# Nanobody design against RNA 2',3'-cyclic phosphodiesterase

The target was RNA 2',3'-cyclic phosphodiesterase from Rhodobacterales.

Target sequence: MRAFVAIDLPDPVISALEALQEAMPLGKPVDPDQMHLTLAFLGEQPDDLIEAAHHALGGIRFPAFELRLSGLGTFGNREPTVLWAGIRDATQVKALHDRILPALHGAGLPLERRRFRPHVTLARFDRSGPPEHERLARFLSRWEGFPSPPFMVTDFGLWRSTLRPKGAIHDELARYQLEGS

Starting nanobody, numbered sequentially along the chain: QVQLQESGGGLVQAGDSLRLSCAASGRTSDLLFMGWFRQAPGKEREFVAGIWWDVDDRHYADFVKGRFTISRDNVKNTVYLQMNSLKPEDTAVYYCAAFVLVGRSRRRPPQIYWGQGTQVTVSS

Predicted structure:
């Protein structure tokens, strides 16, 4: 199965991101019910490795912490492929990632320990049409410094991703509480 | 169906203060956010300061932090921007913005409403 580890977002934060999606000049918005902050991609893995990952993740001890989304950016080489919202202070979410990745390695998952770029995907760009660089740049400039409400991260989850003709469907497999939550 | 009425703009000298007001009227029962953006001549409209309404969470752009203070009157659905130590580079049209949930569907995005703008001009 295809799986990933993520933090889901509370309704007030989702509402803030939906307002940004409504203001976007281009791109295909991500379904608000599927917006999340990915901590690790597991990719396609055998079910027994996903079960081993589940047990390893259950052993993680990490304090609950506050997050706030802020900043907008894109991924892509010549043309943007993803529009995302960033993290104002990523210190704690990076520290949590750094606990998760070794736990997954210890369970036998062959995941690279490369640069972690925490973000929430807002939209995807399906294919380059006529460049709208100026409109996109104005949007990014307008909303620079605009923050989400703050929220407490009290848990994280293990999710299955199933690709369907209408897009991906995410099913929660497990949820892990943080300390002090 | 939300209307925003700004006031308090004007012509002042560098070092002076101004207080902007923005009152929201109409369907304001699900007000999420109120705040200020500004647009200087030849520039894009940019975020200045705002309040997430339910939690009274107040934020400022880096370029104005320490000189401007945002406040509200929750009963009047009104946001205020106290602007102190004004500089010529603060010259802009200041726009009020509000995010409002509309309807009962969780799948409808919040609506963004803009005021008509109030001119602030700061001379040397």
């Amino acid at each position: 199965m295809r799986a990933f580890v993520a933090i889901d977002l509370p309704d007030p934060v989702i509402s803030a991101l939906e307002a940004l999606q409504e203001a976007m000049p281009l791109g295909k918005p991500v379904d608000p019910d599927q917006m999340h902050l990915t901590l690790a991609f597991l990719g396609e893995q055998p079910d027994d490795l996903i079960e081993a990952a589940h047990h390893a993740l259950g052993g993680i001890r990490f304090p609950a912490f506050e997050l706030r989304l802020s900043g907008l950016g894109t991924f892509g080489n010549r043309e943007p492929t993803v529009l995302w919202a960033g993290i104002r202070d990523a210190t704690q979410v990076k520290a949590l990632h750094d606990r998760i990745l070794p736990a997954l390695h210890g369970a036998g998952l062959p995941l690279e320990r490369r640069r972690f770029r925490p973000h929430v995907t807002l939209a995807r760009f399906d294919r380059s049409g006529p460049p709208e660089h100026e409109r996109l740049a104005r949007f990014l400039s307008r909303w620079e410094g605009f923050p989400s409400p703050p929220f407490m991260v009290t848990d994280f989850g293990l999710w299955r991703s199933t690709l369907r003709p209408k897009g991906a469907i995410h099913d929660e497999l497990a949820r892990y509480q943080l300390e002090g939550s | 169906q939300v209307q925003l009425q700004e006031s308090g703009g004007g012509l002042v000298q560098a070092g002076d203060s101004l207080r902007l007001s923005c009152a929201a009227s109409g369907r304001t029962s699900d007000l999420l956010f109120m705040g200020w953006f500004r647009q200087a001549p030849g520039k894009e409209r940019e975020f200045v300061a705002g309040i997430w309404w339910d939690v009274d969470d107040r934020h400022y752009a880096d370029f104005v932090k320490g000189r401007f203070t945002i406040s509200r009157d929750n009963v009047k659905n009104t946001v205020y921007l106290q602007m102190n130590s004004l500089k010529p580079e603060d010259t802009a049209v200041y726009y009020c913005a509000a995010f409002v949930l509309v309807g009962r569907s969780r799948r409808r995005p919040p609506q963004i409403y803009w005021g008509q703008g109030t001119q602030v001009t700061v001379s040397s």

All structures here were computer models, and every effect on binding was predicted from them rather than measured.

## CDR3 and the region around target Ala19

Trial 1 applied p.Pro110Ile and p.Ile112Gly to the starting nanobody, which served as the current lead, and the variant was predicted to bind far more weakly. In the binder's CDR3, Pro110 had rested against target Ser15 and Glu18, and Ile112 against target Ala19 and Trp143. The variant could not be placed reliably on the target. Glycine has no side chain to cover a nonpolar patch, and replacing proline loosens the backbone, so either edit could have been responsible.

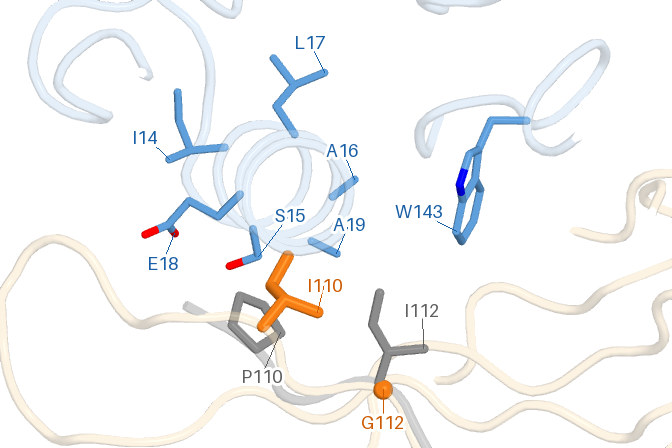
The p.Pro110Ile and p.Ile112Gly variant laid onto the earlier pose near target Ser15, Glu18, Ala19 and Trp143, with old side chains gray, new ones orange and target residues blue. Dashes in these pictures mark polar contacts in a single prediction; the text goes by what most predictions agree on, which may be fewer bonds.

Trial 2 made p.Ile112Val alone, and it scored far below the current lead. Valine keeps the branched, nonpolar character of isoleucine and is only one carbon smaller, yet the model gave no trustworthy arrangement of the complex. The binder probably needed the full reach of Ile112 to span target Ala19 and Trp143.

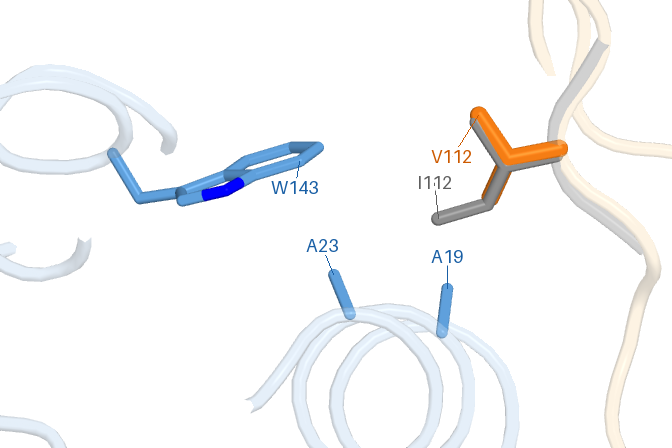
Close-up of p.Ile112Val with target Ala19, Ala23 and Trp143.

In trial 3, p.Ile112Val was paired with p.Asp57Ser in CDR2, and the predicted effect was strongly negative. Binder Val112 only grazed target Ala19 and no longer reached Trp143. Binder Ser57 kept the contact with target Pro150 but, being uncharged, lost the salt bridge that aspartate had made with target Arg68. Since valine alone had already carried a large penalty, the trial said little about serine.

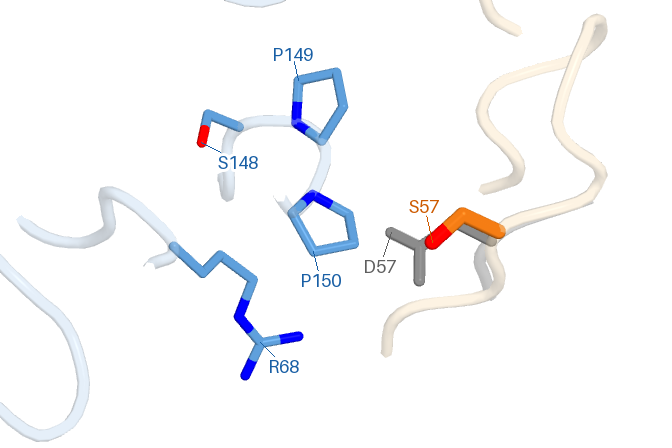
Close-up of p.Asp57Ser with target Arg68, Pro149 and Pro150.

## CDR2 and the target loop around Pro147

Trial 4 combined p.Trp52Phe with p.Pro109Ile, a pair expected to hurt binding severely. Binder Trp52, in CDR2, had lain against target Ala16, Phe146, Ser148 and Pro149 and formed a hydrogen bond to the backbone of Pro147. Binder Pro109, in CDR3, had touched target Glu22. No dependable pose emerged for the variant. Phenylalanine is smaller than tryptophan and lacks its hydrogen-bonding ring NH, which offered a plausible explanation, although the lost proline might also have mattered.

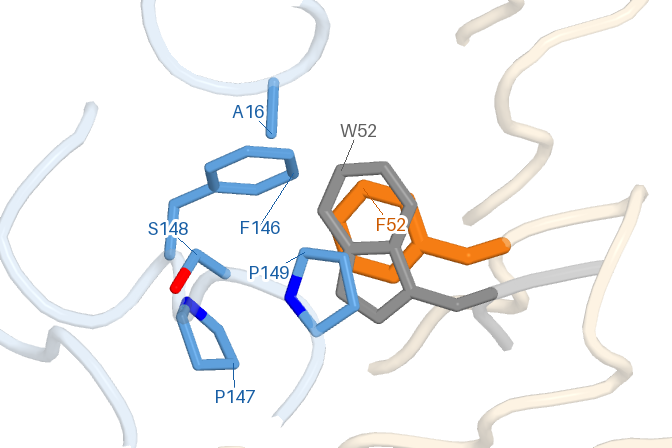
Close-up of p.Trp52Phe with target Ala16, Phe146, Pro147, Ser148 and Pro149.

Trial 5 introduced p.Trp52Leu and p.His59Ala and scored far below the current lead. Leucine could supply neither the broad ring of binder Trp52 nor its hydrogen bond. Alanine removed the ring of binder His59, also in CDR2, which had met target Arg68, Arg88 and Pro147. The variant's position on the target was uncertain, perhaps because both edits withdrew support from around target Pro147.

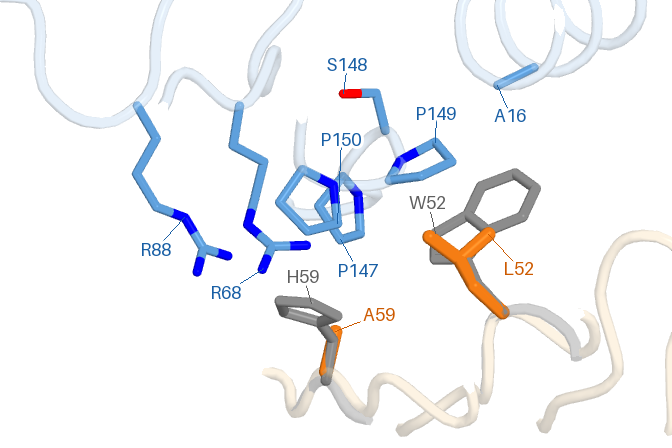
The p.Trp52Leu and p.His59Ala variant laid onto the earlier pose, with target Ala16, Arg68, Arg88, Pro147 and Pro149.

## CDR3 and the target helices

With p.Leu32Ile and p.Phe99Lys, the variant in trial 6 was predicted to bind much more weakly. Binder Leu32, in CDR1, had only brushed target Ser15, whereas binder Phe99, in CDR3, had sat among target Ala19, Trp143 and Phe146. The model could not settle on a complex. Burying a charged lysine among those nonpolar groups seemed the likelier cause, but the two edits were not separated.

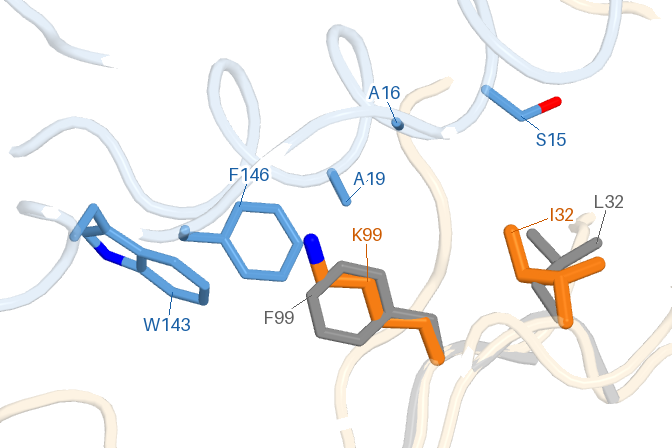
The p.Phe99Lys and p.Leu32Ile variant laid onto the earlier pose, with target Ser15, Ala19, Trp143 and Phe146.

Trial 7 brought p.Arg106Asn and p.Ile112Lys into CDR3, and the predicted effect was large and negative. Binder Arg106 had made only a glancing contact with target Glu18. Lysine put a charge where binder Ile112 had covered target Ala19 and Trp143, and no reliable pose was found. Although asparagine could not be excluded as a cause, the result suggested that length at position 112 was of little use without nonpolar character.

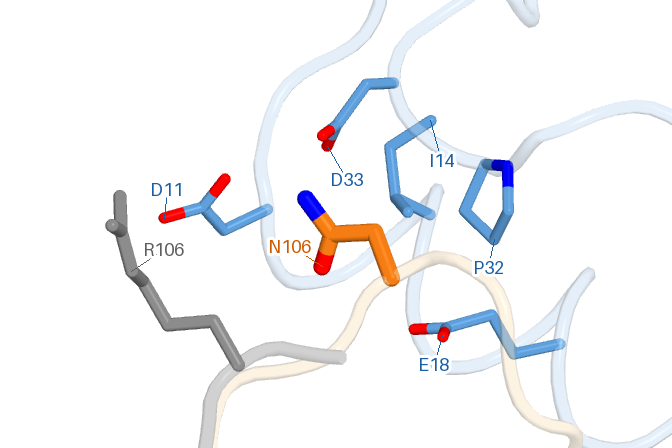
Close-up of p.Arg106Asn laid onto the earlier pose, with target Glu18, Pro32 and Asp33.

Trial 8 tested p.Phe99Val by itself, and the variant was predicted to bind more tightly. Binder Val99 retained the contact with target Ala19 but gave up those that phenylalanine had made with target Trp143 and Phe146. The contacts alone therefore did not explain the gain. One possibility was that the large ring had crowded the site, and a compact nonpolar side chain let the surrounding surfaces fit better. This variant became the current lead.

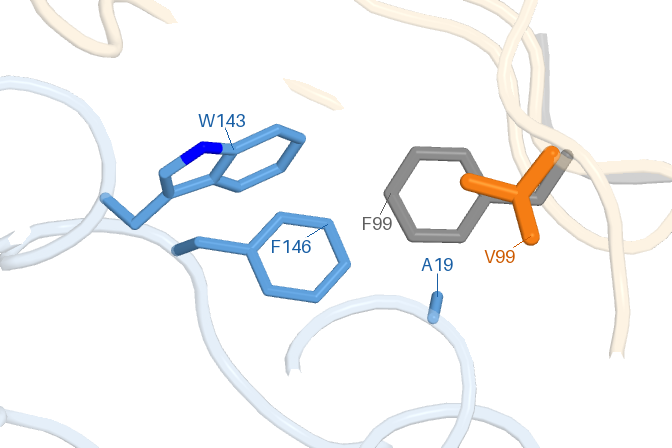
Close-up of p.Phe99Val with target Ala19, Trp143 and Phe146.

## The surface from target Ala19 to Pro147

In trial 9, p.Phe33His and p.His59Leu together were expected to hurt binding greatly. In the current lead, binder Phe33 of CDR1 lay against target Phe146, and binder His59 against target Arg88 and Pro147. The variant had no well-defined placement. A smaller, more polar histidine ring may have been a poor partner for target Phe146, though leucine could have contributed too.

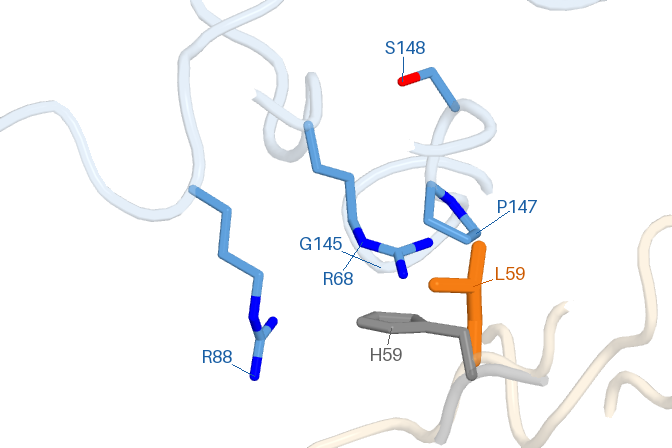
Close-up of p.His59Leu laid onto the earlier pose, with target Arg68, Arg88 and Pro147.

Trial 10, with p.His59Ile and p.Leu101Gln, scored about level with the current lead and was not carried forward. Binder Ile59 held on to target Pro147 while losing Arg88. In CDR3, binder Gln101 skimmed target Ser15 just as leucine had. Histidine thus appeared dispensable at position 59, which pointed toward p.Phe33His as the problem in trial 9, although isoleucine and leucine differ in shape.

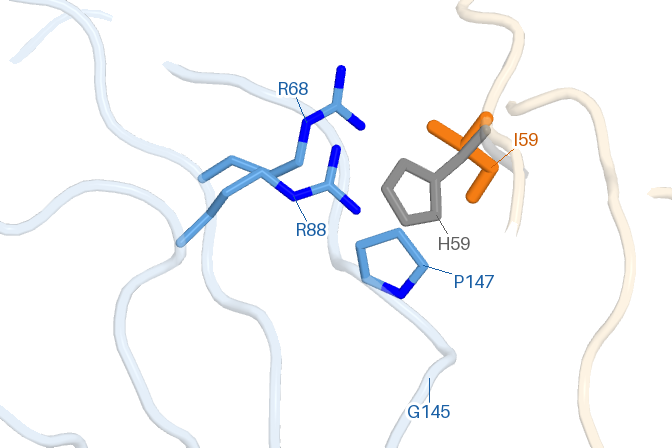
Close-up of p.His59Ile with target Arg68, Arg88 and Pro147.

The single edit of trial 11, p.Val99Ala, had a strongly negative predicted effect. Binder Val99 had rested on target Ala19, and with only a methyl group left, the nanobody could no longer be positioned with confidence. Alanine probably left a gap. The series at this position suggested a preferred size, with valine scoring above both the larger phenylalanine and the smaller alanine.

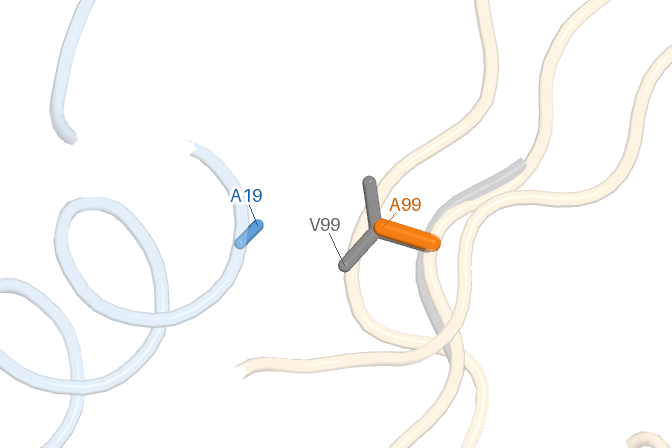
Close-up of p.Val99Ala laid onto the earlier pose, with target Ala19.

Trial 12 made only p.Trp52Val, and the variant was predicted to bind far more weakly. Binder Trp52 had contacted target Ala16 and the whole stretch from Phe146 to Pro149, with its hydrogen bond to the Pro147 backbone. Valine could reproduce neither the coverage nor the bond, and no credible pose remained. This isolated the importance of the tryptophan, as trials 4 and 5 could not.

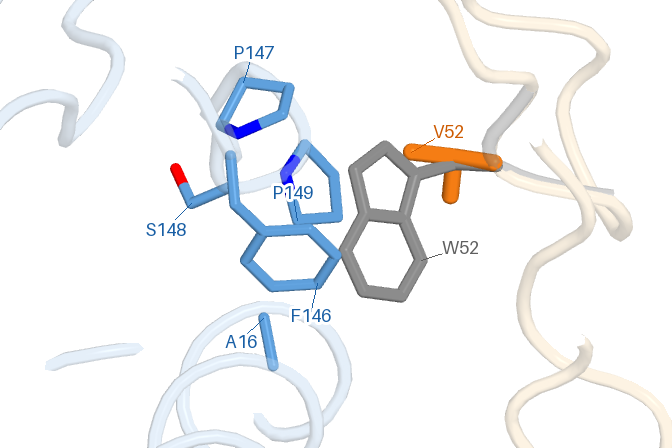
Close-up of p.Trp52Val laid onto the earlier pose, with target Ala16 and Phe146 through Pro149.

## The polar edges of the interface

Trial 13 joined p.Leu101Arg and p.Pro110Val in CDR3, and the pair was expected to help. Where leucine had scarcely met target Ser15, binder Arg101 formed a hydrogen bond to it and a salt bridge with target Glu18. Binder Val110 lay against target Glu18 and Ala19, whereas proline had touched Ser15 and Glu18. Elsewhere, binder Arg107 gained a salt bridge with target Asp33, and binder Ile112 reached target Ala23.

A long, positive side chain seemed well suited to this acidic edge, where glutamine had added no interaction in trial 10. Still, valine might have helped by reshaping the loop, so the credit belonged to the pair. Both edits passed into the current lead.

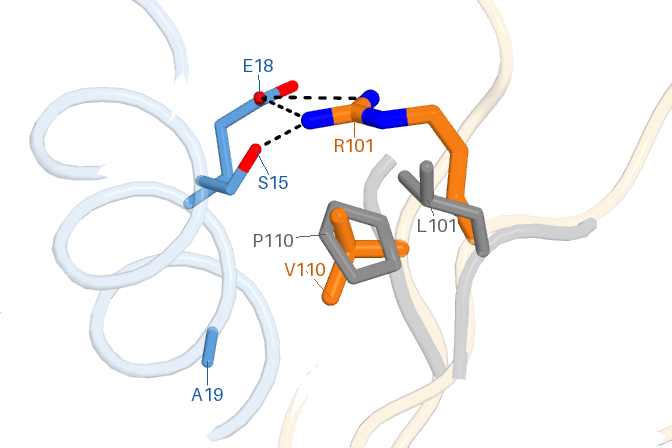
Close-up of p.Pro110Val and p.Leu101Arg with target Ser15, Glu18 and Ala19.

Trial 14 added p.Asp57Ser and p.Pro109Gly and scored above the current lead. Binder Ser57 gave up the salt bridge with target Arg68 and only lightly touched target Pro149 and Pro150. Binder Pro109 had by then no consistent partner, and glycine just grazed target Glu18. The clearer gains were elsewhere: binder Phe33 reached target Pro147, binder Phe37 reached target Phe146, and binder Trp52 reached target Ser15.

A more flexible CDR3 or a smaller residue at position 57 may have let these aromatic side chains settle closer. The result also suggested that the penalty in trial 3 had come mainly from Val112. The variant became the current lead, with both edits retained.

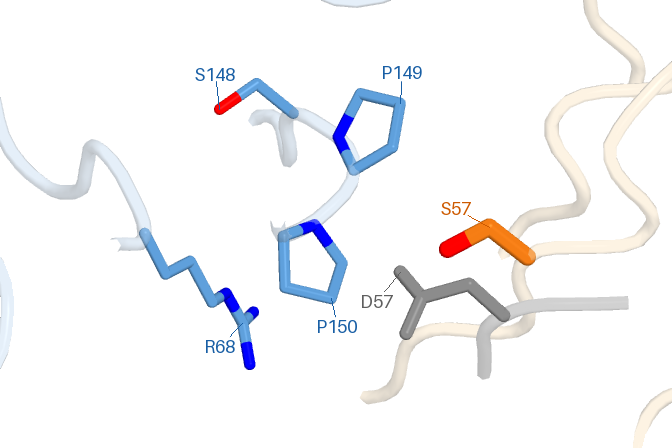
Close-up of p.Asp57Ser with target Arg68, Pro149 and Pro150.

For p.Arg107Ile and p.Gly109Arg in trial 15, the predicted effect was roughly neutral. Binder Arg107 had formed salt bridges with target Asp31 and Asp33, while isoleucine found no lasting partner. Binder Arg109 kept glycine's faint contact with target Glu18 and added another with target Pro32. The exposed salt bridges may have been worth little, since water competes for such charges, or the new arginine may have offset their loss. Neither edit was kept.

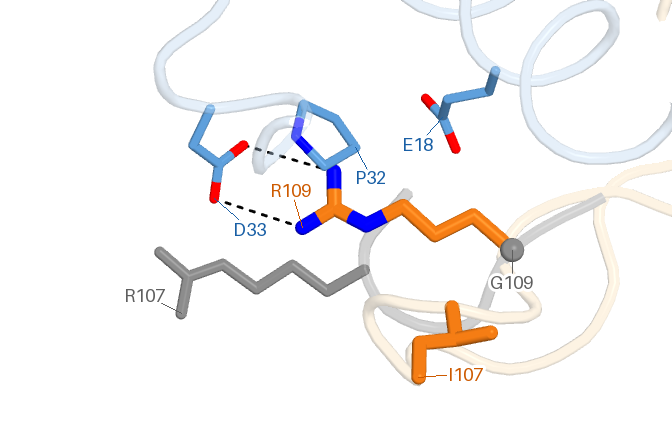
Close-up of p.Arg107Ile and p.Gly109Arg, with the earlier binder laid onto the new pose beside target Glu18, Pro32 and Asp33.

Trial 16 made p.Ser57Thr and p.Arg106Tyr, and the variant was predicted to bind about as tightly as the current lead. Binder Thr57 brushed target Pro149 but no longer Pro150. Binder Tyr106 lost arginine's salt bridge with target Asp33 and made no persistent contact in its place. Here too, an outlying charge pair seemed expendable. The current lead stayed unchanged.

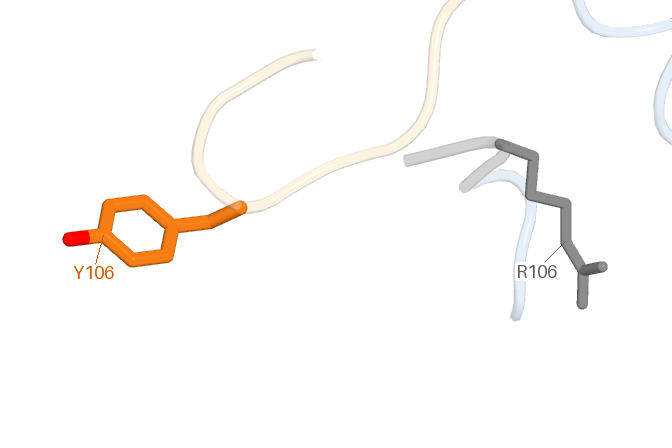
Close-up of p.Arg106Tyr, with the earlier binder laid onto the new pose and no target residue near enough to be drawn.

## The complete interface

The best design came from trial 14 and carried p.Asp57Ser, p.Phe99Val, p.Leu101Arg, p.Pro109Gly and p.Pro110Val. It was predicted to bind far more tightly than the starting nanobody, and its interface was modelled with confidence.

Final sequence: QVQLQESGGGLVQAGDSLRLSCAASGRTSDLLFMGWFRQAPGKEREFVAGIWWDVDSRHYADFVKGRFTISRDNVKNTVYLQMNSLKPEDTAVYYCAAVVRVGRSRRRGVQIYWGQGTQVTVSS

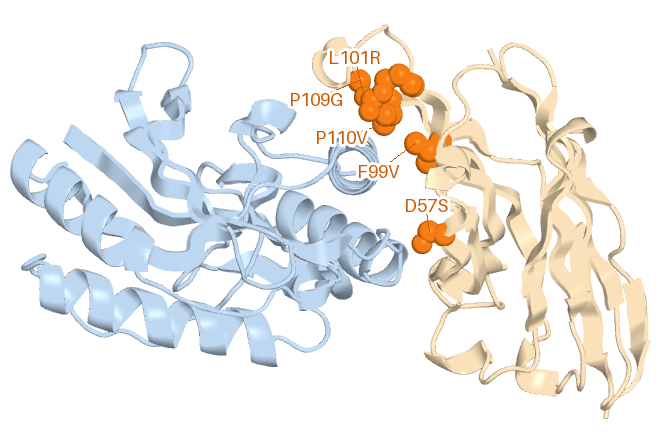
The whole final complex, with the target pale blue, the binder pale orange and side chains that differ from the start shown as orange spheres.

The predictions favored a closely fitted nonpolar center over target Ala19, Trp143, Phe146 and Pro147. On the binder, this meant tryptophan at 52 for broad coverage and a backbone hydrogen bond, valine at 99, full-length isoleucine at 112 and probably phenylalanine at 33. Binder framework residues Phe37, Phe47 and Trp114 completed this surface, and binder Glu44 and Asp62 paired with target arginines, though none was edited.

At the edges, the predictions favored binder Arg101 with Val110 beside target Ser15, Glu18 and Ala19, and binder Ser57 with Gly109, each supported only as a pair. Position 59 tolerated isoleucine, and the salt bridges from binder positions 57, 106 and 107 did not appear essential. The changes to avoid, by these predictions, were shrinking binder Trp52 or Ile112, trimming position 99 to alanine and, less certainly, placing a charge at 99 or 112.